The target was a cyanobacterial response regulator: MTSDQETGSEPPIRILLIEDNEANRGLLEDYLIYQGYSVLALGVGIGFDRALETFQPQVVLLDLRLPDIDGCEILEQMQRHSEWCRVPVIVVSARAFMTDQQNALSLGARRYLVKPIRLAELLQAIQAELIE

The starting binder was a nanobody (VHH): EVQLVESGGGLVQPGGSLRLSCAASGFTLRSYIMSWVRQAPGKGLEWIGRILGRGLTTYNPSLKSLVTISRDNSKNTLYLQMNSLRAEDTATYYCARREYAGGEYDYWGQGTTVTVSS

This is the structural model for those sequences.
């Protein structure tokens, strides 16, 4: 095996991040880029469908509380869509009650992480959804 | 002991098809990001495509219409289907493993050689 194992044409794995808090959005985006992902970050829910079509993420990180639409509506629309239903969604939310978690999972979310997030836990959840 | 063994190479005529295999041992393919990479004589490495543990594939845009990557988890074997082969596809084909999205490929097979010639 050569030491020059160049795969420079290989595109990074893509994450769509939907998070309304500017500081949290920037921190998560910077962290995930540092970890080798390509990230598209949205501060509102409007436009998520265009992002899915054009960016074609392999994982979505979704805050349920968004200023313009309910994140559960995004989950429902993705679950009904023939292509987007296959994209794993990890919910990241301040809503900590079990009923909120159960509802999101029933709408198709693969995982539910309660804020504040440990960044290592987020990274492991993303890696698990890429593998499993 | 982690091991990757490619097979299925050989001589094929232009326009032909060929399926390469990569038999993995010492680890479960499904738990890793797997890629096919090729090296034409006298050239550098060219990435062909990858498959994630969930089965999602991504391909080099220049090869997308010619190749398909698949996996049989029960045989722990990765496949590369190649169609409409041309002389420029003559190369040694490798499979490679990496654990993390930002990580390096840590294990490579010895390669299998495909020669496309009339």
């Amino acid at each position: 095996m050569t030491s020059d194992q160049e795969t420079g044409s290989e595109p990074p794995i893509r994450i769509l991040l939907i998070e309304d808090n500017e500081a949290n959005r920037g921190l998560l985006e910077d962290y995930l880029i540092y970890q080798g992902y390509s990230v598209l970050a949205l501060g509102v829910g409007i436009g998520f469908d265009r992002a899915l079509e054009t960016f074609q993420p392999q994982v979505v990180l979704l805050d349920l509380r968004l200023p313009d639409i309910d994140g559960c509506e995004i989950l429902e629309q993705m679950q009904r869509h023939s292509e987007w239903c296959r994209v794993p969604v990890i919910v990241v939310s301040a809503r900590a009650f079990m009923t909120d978690q159960q509802n999101a999972l029933s709408l198709g979310a693969r995982r539910y992480l309660v804020k504040p997030i440990r960044l290592a836990e987020l990274l492991q959840a993303i890696q698990a959804e890429l593998i499993e | 002991e982690v091991q990757l063994v490619e097979s299925g190479g050989g001589l094929v005529q232009p326009g032909g098809s060929l399926r390469l295999s990569c038999a993995a041992s010492g680890f479960t393919l499904r738990s890793y990001i797997m890629s096919w990479v090729r090296q034409a004589p006298g050239k550098g490495l060219e990435w062909i495509g990858r498959i994630l543990g969930r089965g999602l594939t991504t391909y080099n845009p220049s090869l997308k219409s010619l190749v398909t990557i698949s996996r049989d988890n029960s045989k722990n074997t990765l496949y590369l289907q190649m169609n409409s082969l041309r002389a420029e596809d003559t190369a040694t084909y490798y499979c490679a493993r990496r654990e993390y999205a930002g990580g390096e490929y840590d294990y490579w097979g010895q390669g299998t050689t495909v020669t496309v010639s009339s």

Numbering runs sequentially along each chain, without an antibody scheme. All structures and binding outcomes here were computed, not measured.

In the starting model, the binder's Arg50, Arg98 and Tyr105 gathered around Glu10 in a target loop, with framework Trp47 alongside. CDR2 reached the target's Gln58 and its C-terminal stretch, Glu129 to Glu132, while CDR3 lay against target Tyr37 and Gln127.

## Variant 1: Y32F and G53R

Binder Tyr32 grazed target Ile131, and Gly53 shared a backbone hydrogen bond with target Leu130. Following Y32F and G53R, the complex was predicted to be less stable, so the starting design stayed. The variant had no reliable pose. Arginine may have crowded the close backbone contact, though the lost tyrosine hydroxyl could also have mattered.

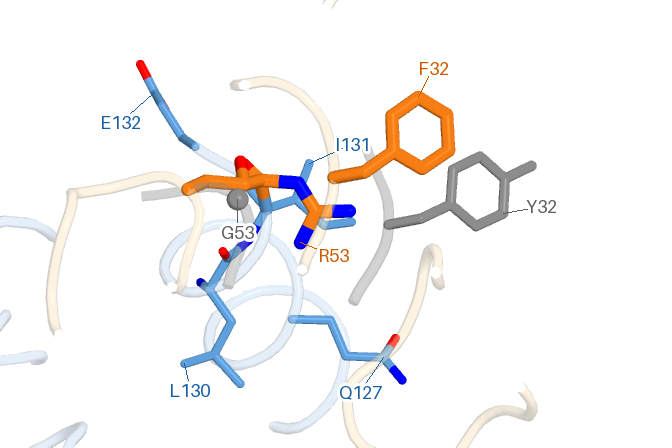
G53R and Y32F, with old side chains gray, new ones orange, and target Gln127, Leu130, Ile131 and Glu132 blue. The close-ups each come from a single predicted structure, whose polar contacts are dashed; the text counts only contacts that most of the models share.

## Variant 2: S35T, R50N and L52R

Binder Ser35 lightly touched target Glu10, and Leu52 rested on target Leu130. Binder Arg50 formed a salt bridge with Glu10 and hydrogen-bonded to the target's Pro11 backbone. With S35T, R50N and L52R, the prediction was that binding would be compromised, and they were dropped. No convincing pose emerged. Asparagine cannot replace arginine's charge or reach, and L52R put a charge at a hydrophobic contact, so either could have been responsible.

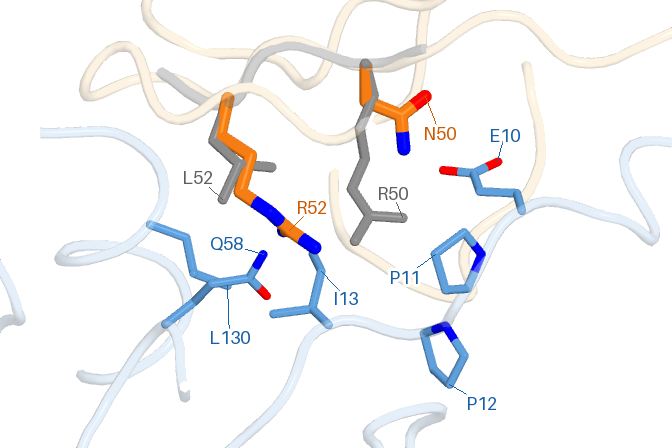
R50N and L52R laid onto the earlier pose, near target Glu10, Pro11 and Leu130.

## Variant 3: R30S, S35T and T58D

Binder Arg30 brushed target Ile131 and Glu132, Ser35 brushed target Glu10, and Thr58 hydrogen-bonded to target Gln58. Once R30S, S35T and T58D were in the sequence, predicted affinity was higher, making this the best design so far.

Asp58 kept the hydrogen bond and added a salt bridge to target Arg14, while Ser30 and Thr35 remained marginal contacts. Binder Arg50 gained a hydrogen bond to the target's Pro12 backbone and Leu52 met target Gln58, although Arg54 lost its packing against target Glu129. The new salt bridge seemed the likeliest benefit, since an acid here could also ease repulsion between binder Arg50 and target Arg14, but T58D was not tested alone.

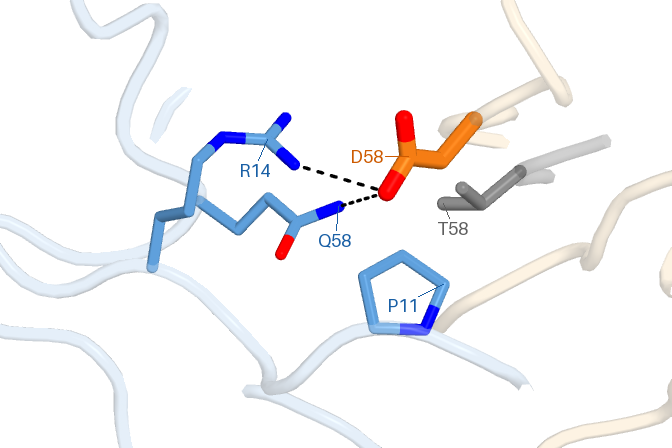
T58D with target Pro11, Arg14 and Gln58.

## Variant 4: S31T and G53L

Binder Ser31 just reached target Ile131, and Gly53 bonded to the target's Leu130 backbone. Under S31T and G53L, predicted binding was far worse, so variant 3 remained the best design so far. The binder could not be placed with confidence. As S31T was a mild change at a weak contact, the more plausible problem was leucine's bulk where the two backbones met.

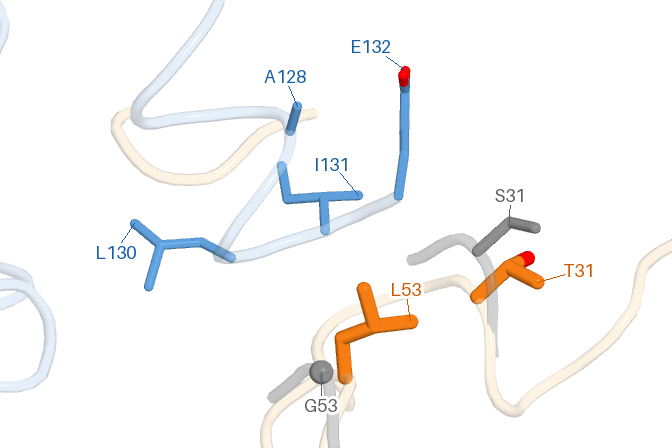
G53L and S31T with target Ala128, Leu130, Ile131 and Glu132.

## Variant 5: D58T and R98Q

Binder Asp58 engaged target Arg14 and Gln58, and Arg98 was salt-bridged to target Glu10. Together, D58T and R98Q strongly disfavored modelled binding and were discarded. There was no dependable pose, but both substitutions removed the charge from one half of an ion pair. Threonine at 58 had been compatible with the starting pose, which cast some suspicion on R98Q.

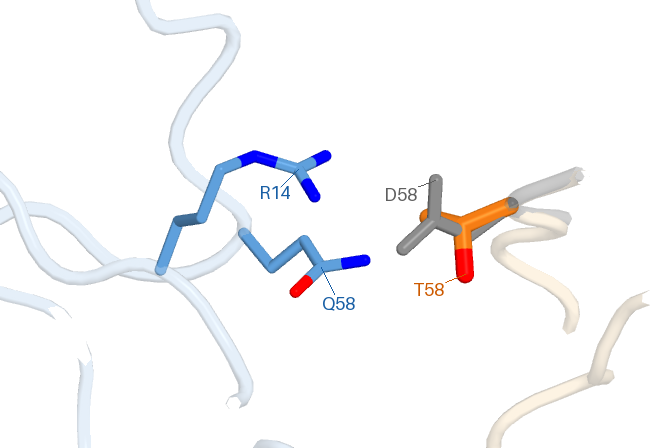
D58T laid onto the earlier pose, beside target Arg14 and Gln58.

## Variant 6: G53K and R54D

Binder Gly53 held the target's Leu130 backbone, while Arg54 paired with target Glu129 and lay against the like-charged target Arg110. In the presence of G53K and R54D, computed binding appeared greatly diminished, and neither was kept. The model gave no trustworthy arrangement. Aspartate might have suited Arg110, but it would be expected to repel Glu129, and lysine again put a long side chain at 53.

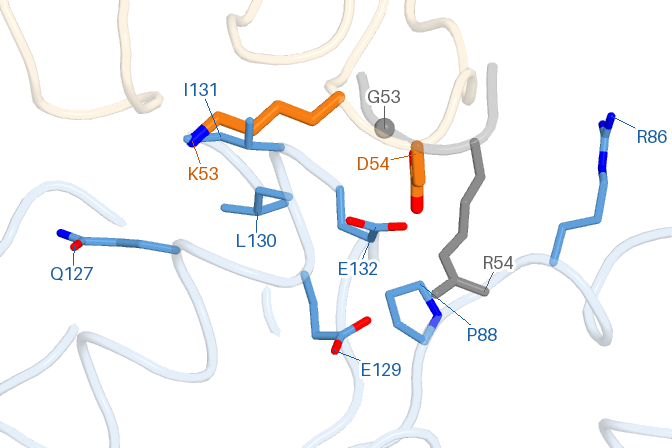
R54D and G53K laid onto the earlier pose, near target Arg86, Glu129, Leu130 and Glu132.

## Variant 7: T35F, R50Y and G102L

Binder Thr35 and Gly102 skimmed target Glu10 and Gln35, respectively. Binder Arg50 contacted the target's Glu10, Ile13 and the backbone of Pro11 and Pro12. Following T35F, R50Y and G102L, the complex was predicted to be much less stable, and the set was rejected. No clear pose was found. Tyrosine probably could not reproduce arginine's polar network, and two new rings may have overfilled the space around Glu10.

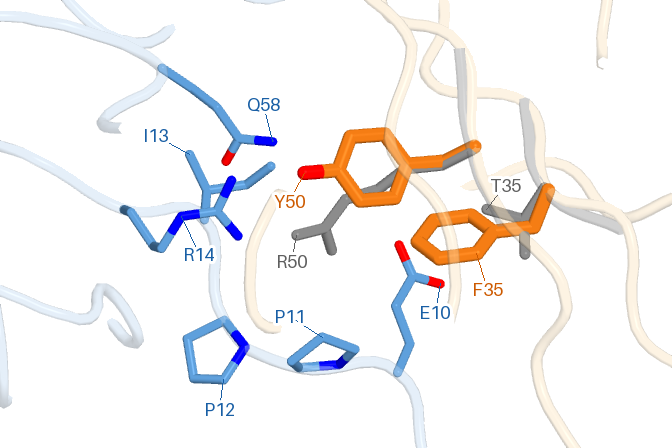
R50Y and T35F laid onto the earlier pose, with target Glu10 through Arg14.

## Variant 8: G53K and R54K

Binder Gly53 and Arg54 contacted target Leu130 and Glu129 as before, with target Arg110 close by. With G53K and R54K, binding was expected to be severely compromised, so variant 3 stood. The pose was again uncertain. Keeping the positive charge at 54 did not rescue Lys53, which pointed toward crowding at 53, though a specific need for arginine at 54 remained possible.

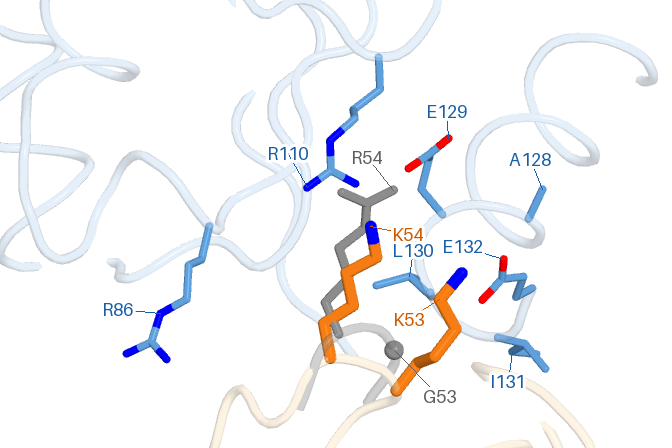
G53K and R54K with target Arg110, Glu129, Leu130 and Ile131.

## Variant 9: R50F and D58W

Binder Arg50 gripped the target loop from Glu10 to Ile13, and Asp58 bound target Arg14 and Gln58. Once R50F and D58W were introduced, predicted affinity was far lower, and both were dropped. No credible pose resulted. The aromatic rings could form neither salt bridge, and would likely have left the target's charges poorly compensated.

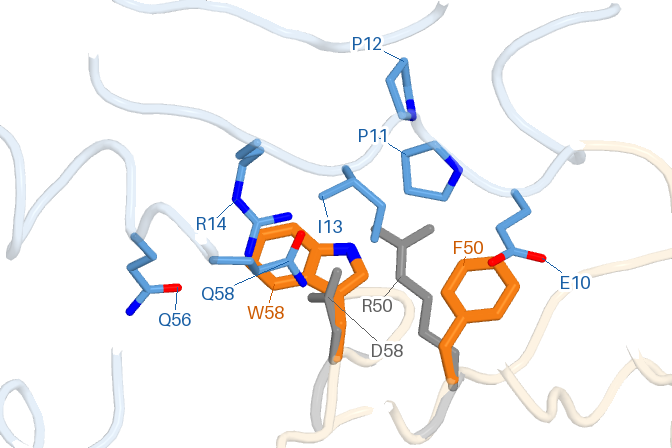
R50F and D58W laid onto the earlier pose, near target Glu10, Ile13, Arg14 and Gln58.

## Variant 10: Y32H and G53A

Binder Tyr32 grazed target Ile131, and Gly53 made only its backbone bond to target Leu130. Under Y32H and G53A, predicted binding was better, and this became the best design so far.

Ala53 preserved that bond and nestled against target Leu130 and Ile131, while His32 stayed peripheral. Hydrogen bonds also appeared from binder Arg54 to target Glu129 and Glu132, and from the binder's Ala101 backbone to target Gln127. A methyl group plausibly filled a hydrophobic gap too small for arginine, leucine or lysine, although a contribution from His32 could not be excluded.

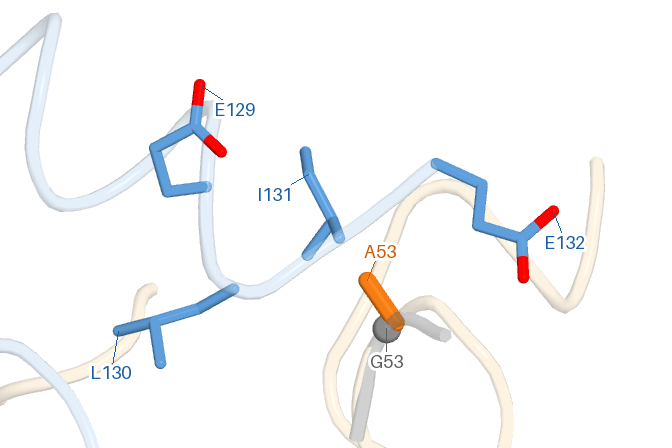
G53A with target Glu129 through Glu132.

## Variant 11: R98Y, A101G and G102L

Binder Arg98 paired with target Glu10, Ala101 contacted target Tyr37 and Gln127, and Gly102 skimmed target Gln35 to Tyr37. Within CDR3, R98Y, A101G and G102L strongly disfavored predicted binding, so variant 10 was retained.

The binder shifted. Tyr98 still touched Glu10 but without a salt bridge, and neither Gly101 nor Leu102 held a steady contact. New contacts, including binder Tyr100 on target Tyr37, came with losses, including binder Ile33 on target Ile13. Weakening two CDR3 attachment points at once probably let the interface slip.

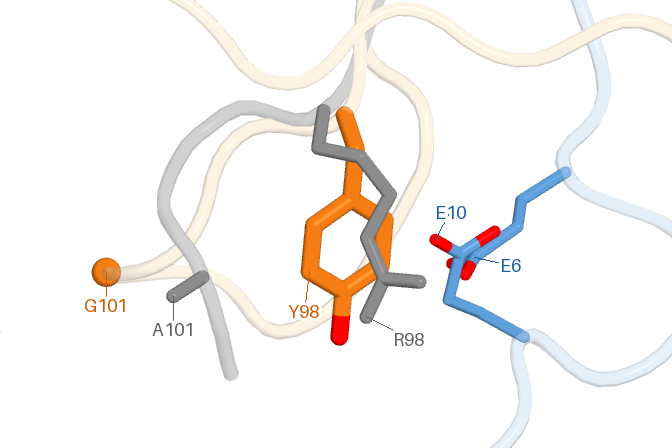
A101G and R98Y near target Glu6 and Glu10, with the old binder laid onto the new pose.

## Variant 12: D58S and Y100V

Binder Asp58 bound target Arg14 and Gln58, whereas Tyr100 only brushed target Gln35 and Gln127. In the presence of D58S and Y100V, modelled binding appeared sharply diminished, and neither was carried forward. With no reliable pose, the missing charge opposite Arg14 was the simplest explanation, though valine might also have altered the shape of CDR3.

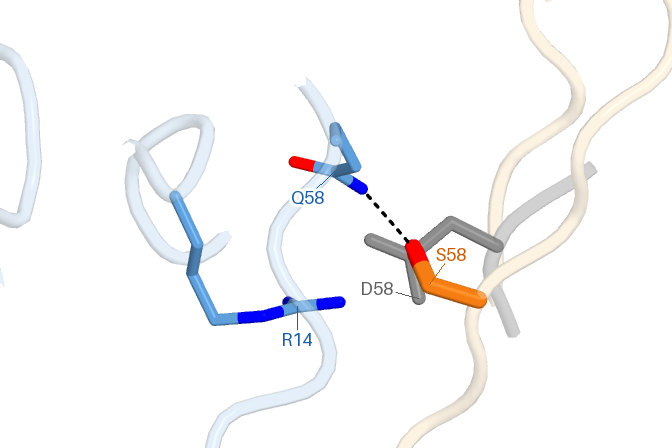
D58S with target Arg14 and Gln58.

## Variant 13: L52Y, L56I and R98Y

Binder Leu52 lay against target Ile13 and Gln58, Leu56 rested on target Arg86, and Arg98 paired with target Glu10. Following L52Y, L56I and R98Y, the computed complex was far less stable, and the variant was discarded. Its pose was unresolved. Every variant that removed Arg98 had fared badly, suggesting that its charge mattered, but reshaping two CDR2 contacts may have added to the cost.

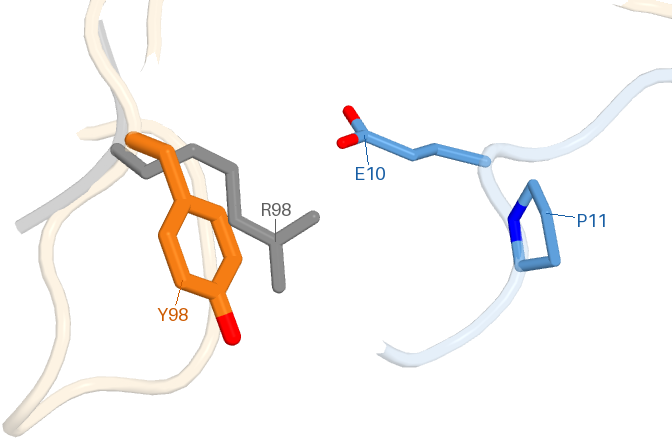
R98Y laid onto the earlier pose, beside target Glu10 and Pro11.

## Variant 14: T35S and E104T

Binder Thr35 by now touched and hydrogen-bonded to target Glu10, while Glu104 had no consistent target contact. With T35S and E104T, binding was predicted to improve, and this replaced variant 10 as the best design so far.

Ser35 kept the hydrogen bond, and Thr104 settled against target Thr7. That contact may have helped, as may removing a negative charge near the target's acidic N-terminal segment. The two mutations' effects could not be separated.

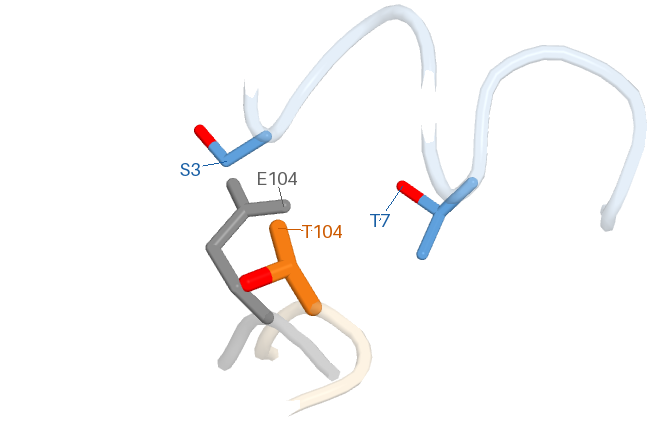
E104T with target Ser3 and Thr7.

## Variant 15: S35E and D58N

Binder Ser35 hydrogen-bonded to target Glu10, and Asp58 engaged target Arg14 and Gln58. Once S35E and D58N were in place, predicted affinity was much lower, and both were rejected. No pose was well supported. Glutamate probably repelled Glu10, while asparagine kept roughly aspartate's shape but lacked the charge for Arg14.

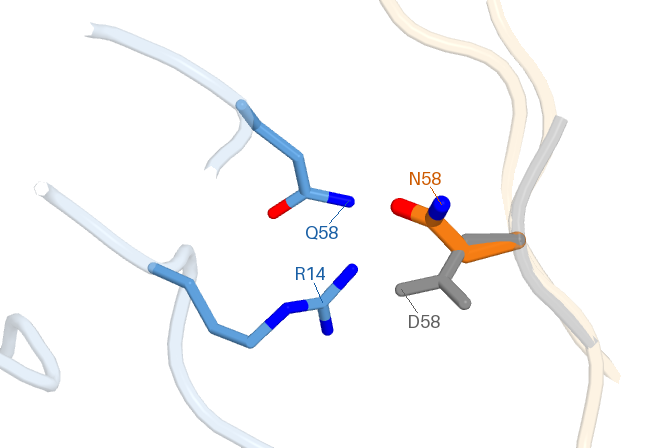
D58N laid onto the earlier pose, beside target Arg14 and Gln58.

## What the predictions favored

Variant 14 was the best overall and was predicted to bind far better than the start. It carried R30S, Y32H, G53A, T58D and E104T: EVQLVESGGGLVQPGGSLRLSCAASGFTLSSHIMSWVRQAPGKGLEWIGRILARGLTDYNPSLKSLVTISRDNSKNTLYLQMNSLRAEDTATYYCARREYAGGTYDYWGQGTTVTVSS

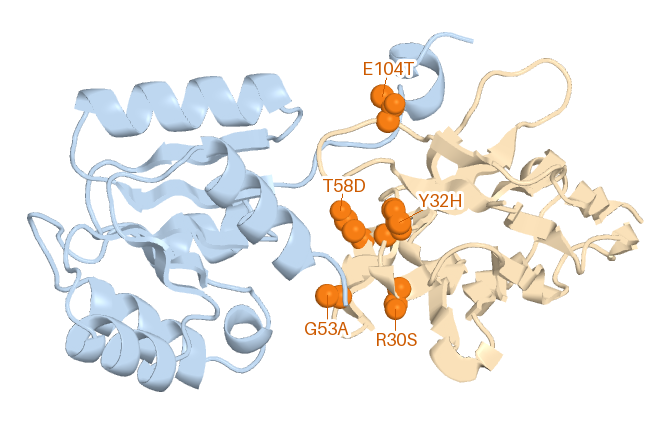
The final complex, with the target pale blue, the binder pale orange and side chains differing from the start as orange spheres.

The predictions favored surrounding target Glu10 with two positive charges, binder Arg50 and Arg98, and with hydrogen bonds from binder Ser35, Trp47 and Tyr105. They also favored aspartate at binder position 58 facing target Arg14. At the target's C-terminus, the preferred arrangement was a small alanine at binder 53 against target Leu130 and Ile131, with binder Arg54 making hydrogen bonds next door. In CDR3, small neutral Ala101 and Thr104 met target Tyr37 and Thr7.

Because mutations always came in groups, these preferences were inferences. On that evidence, the things to avoid were large side chains at binder position 53, loss of charge at 50, 58 or 98, and a bulky or acidic residue at 35.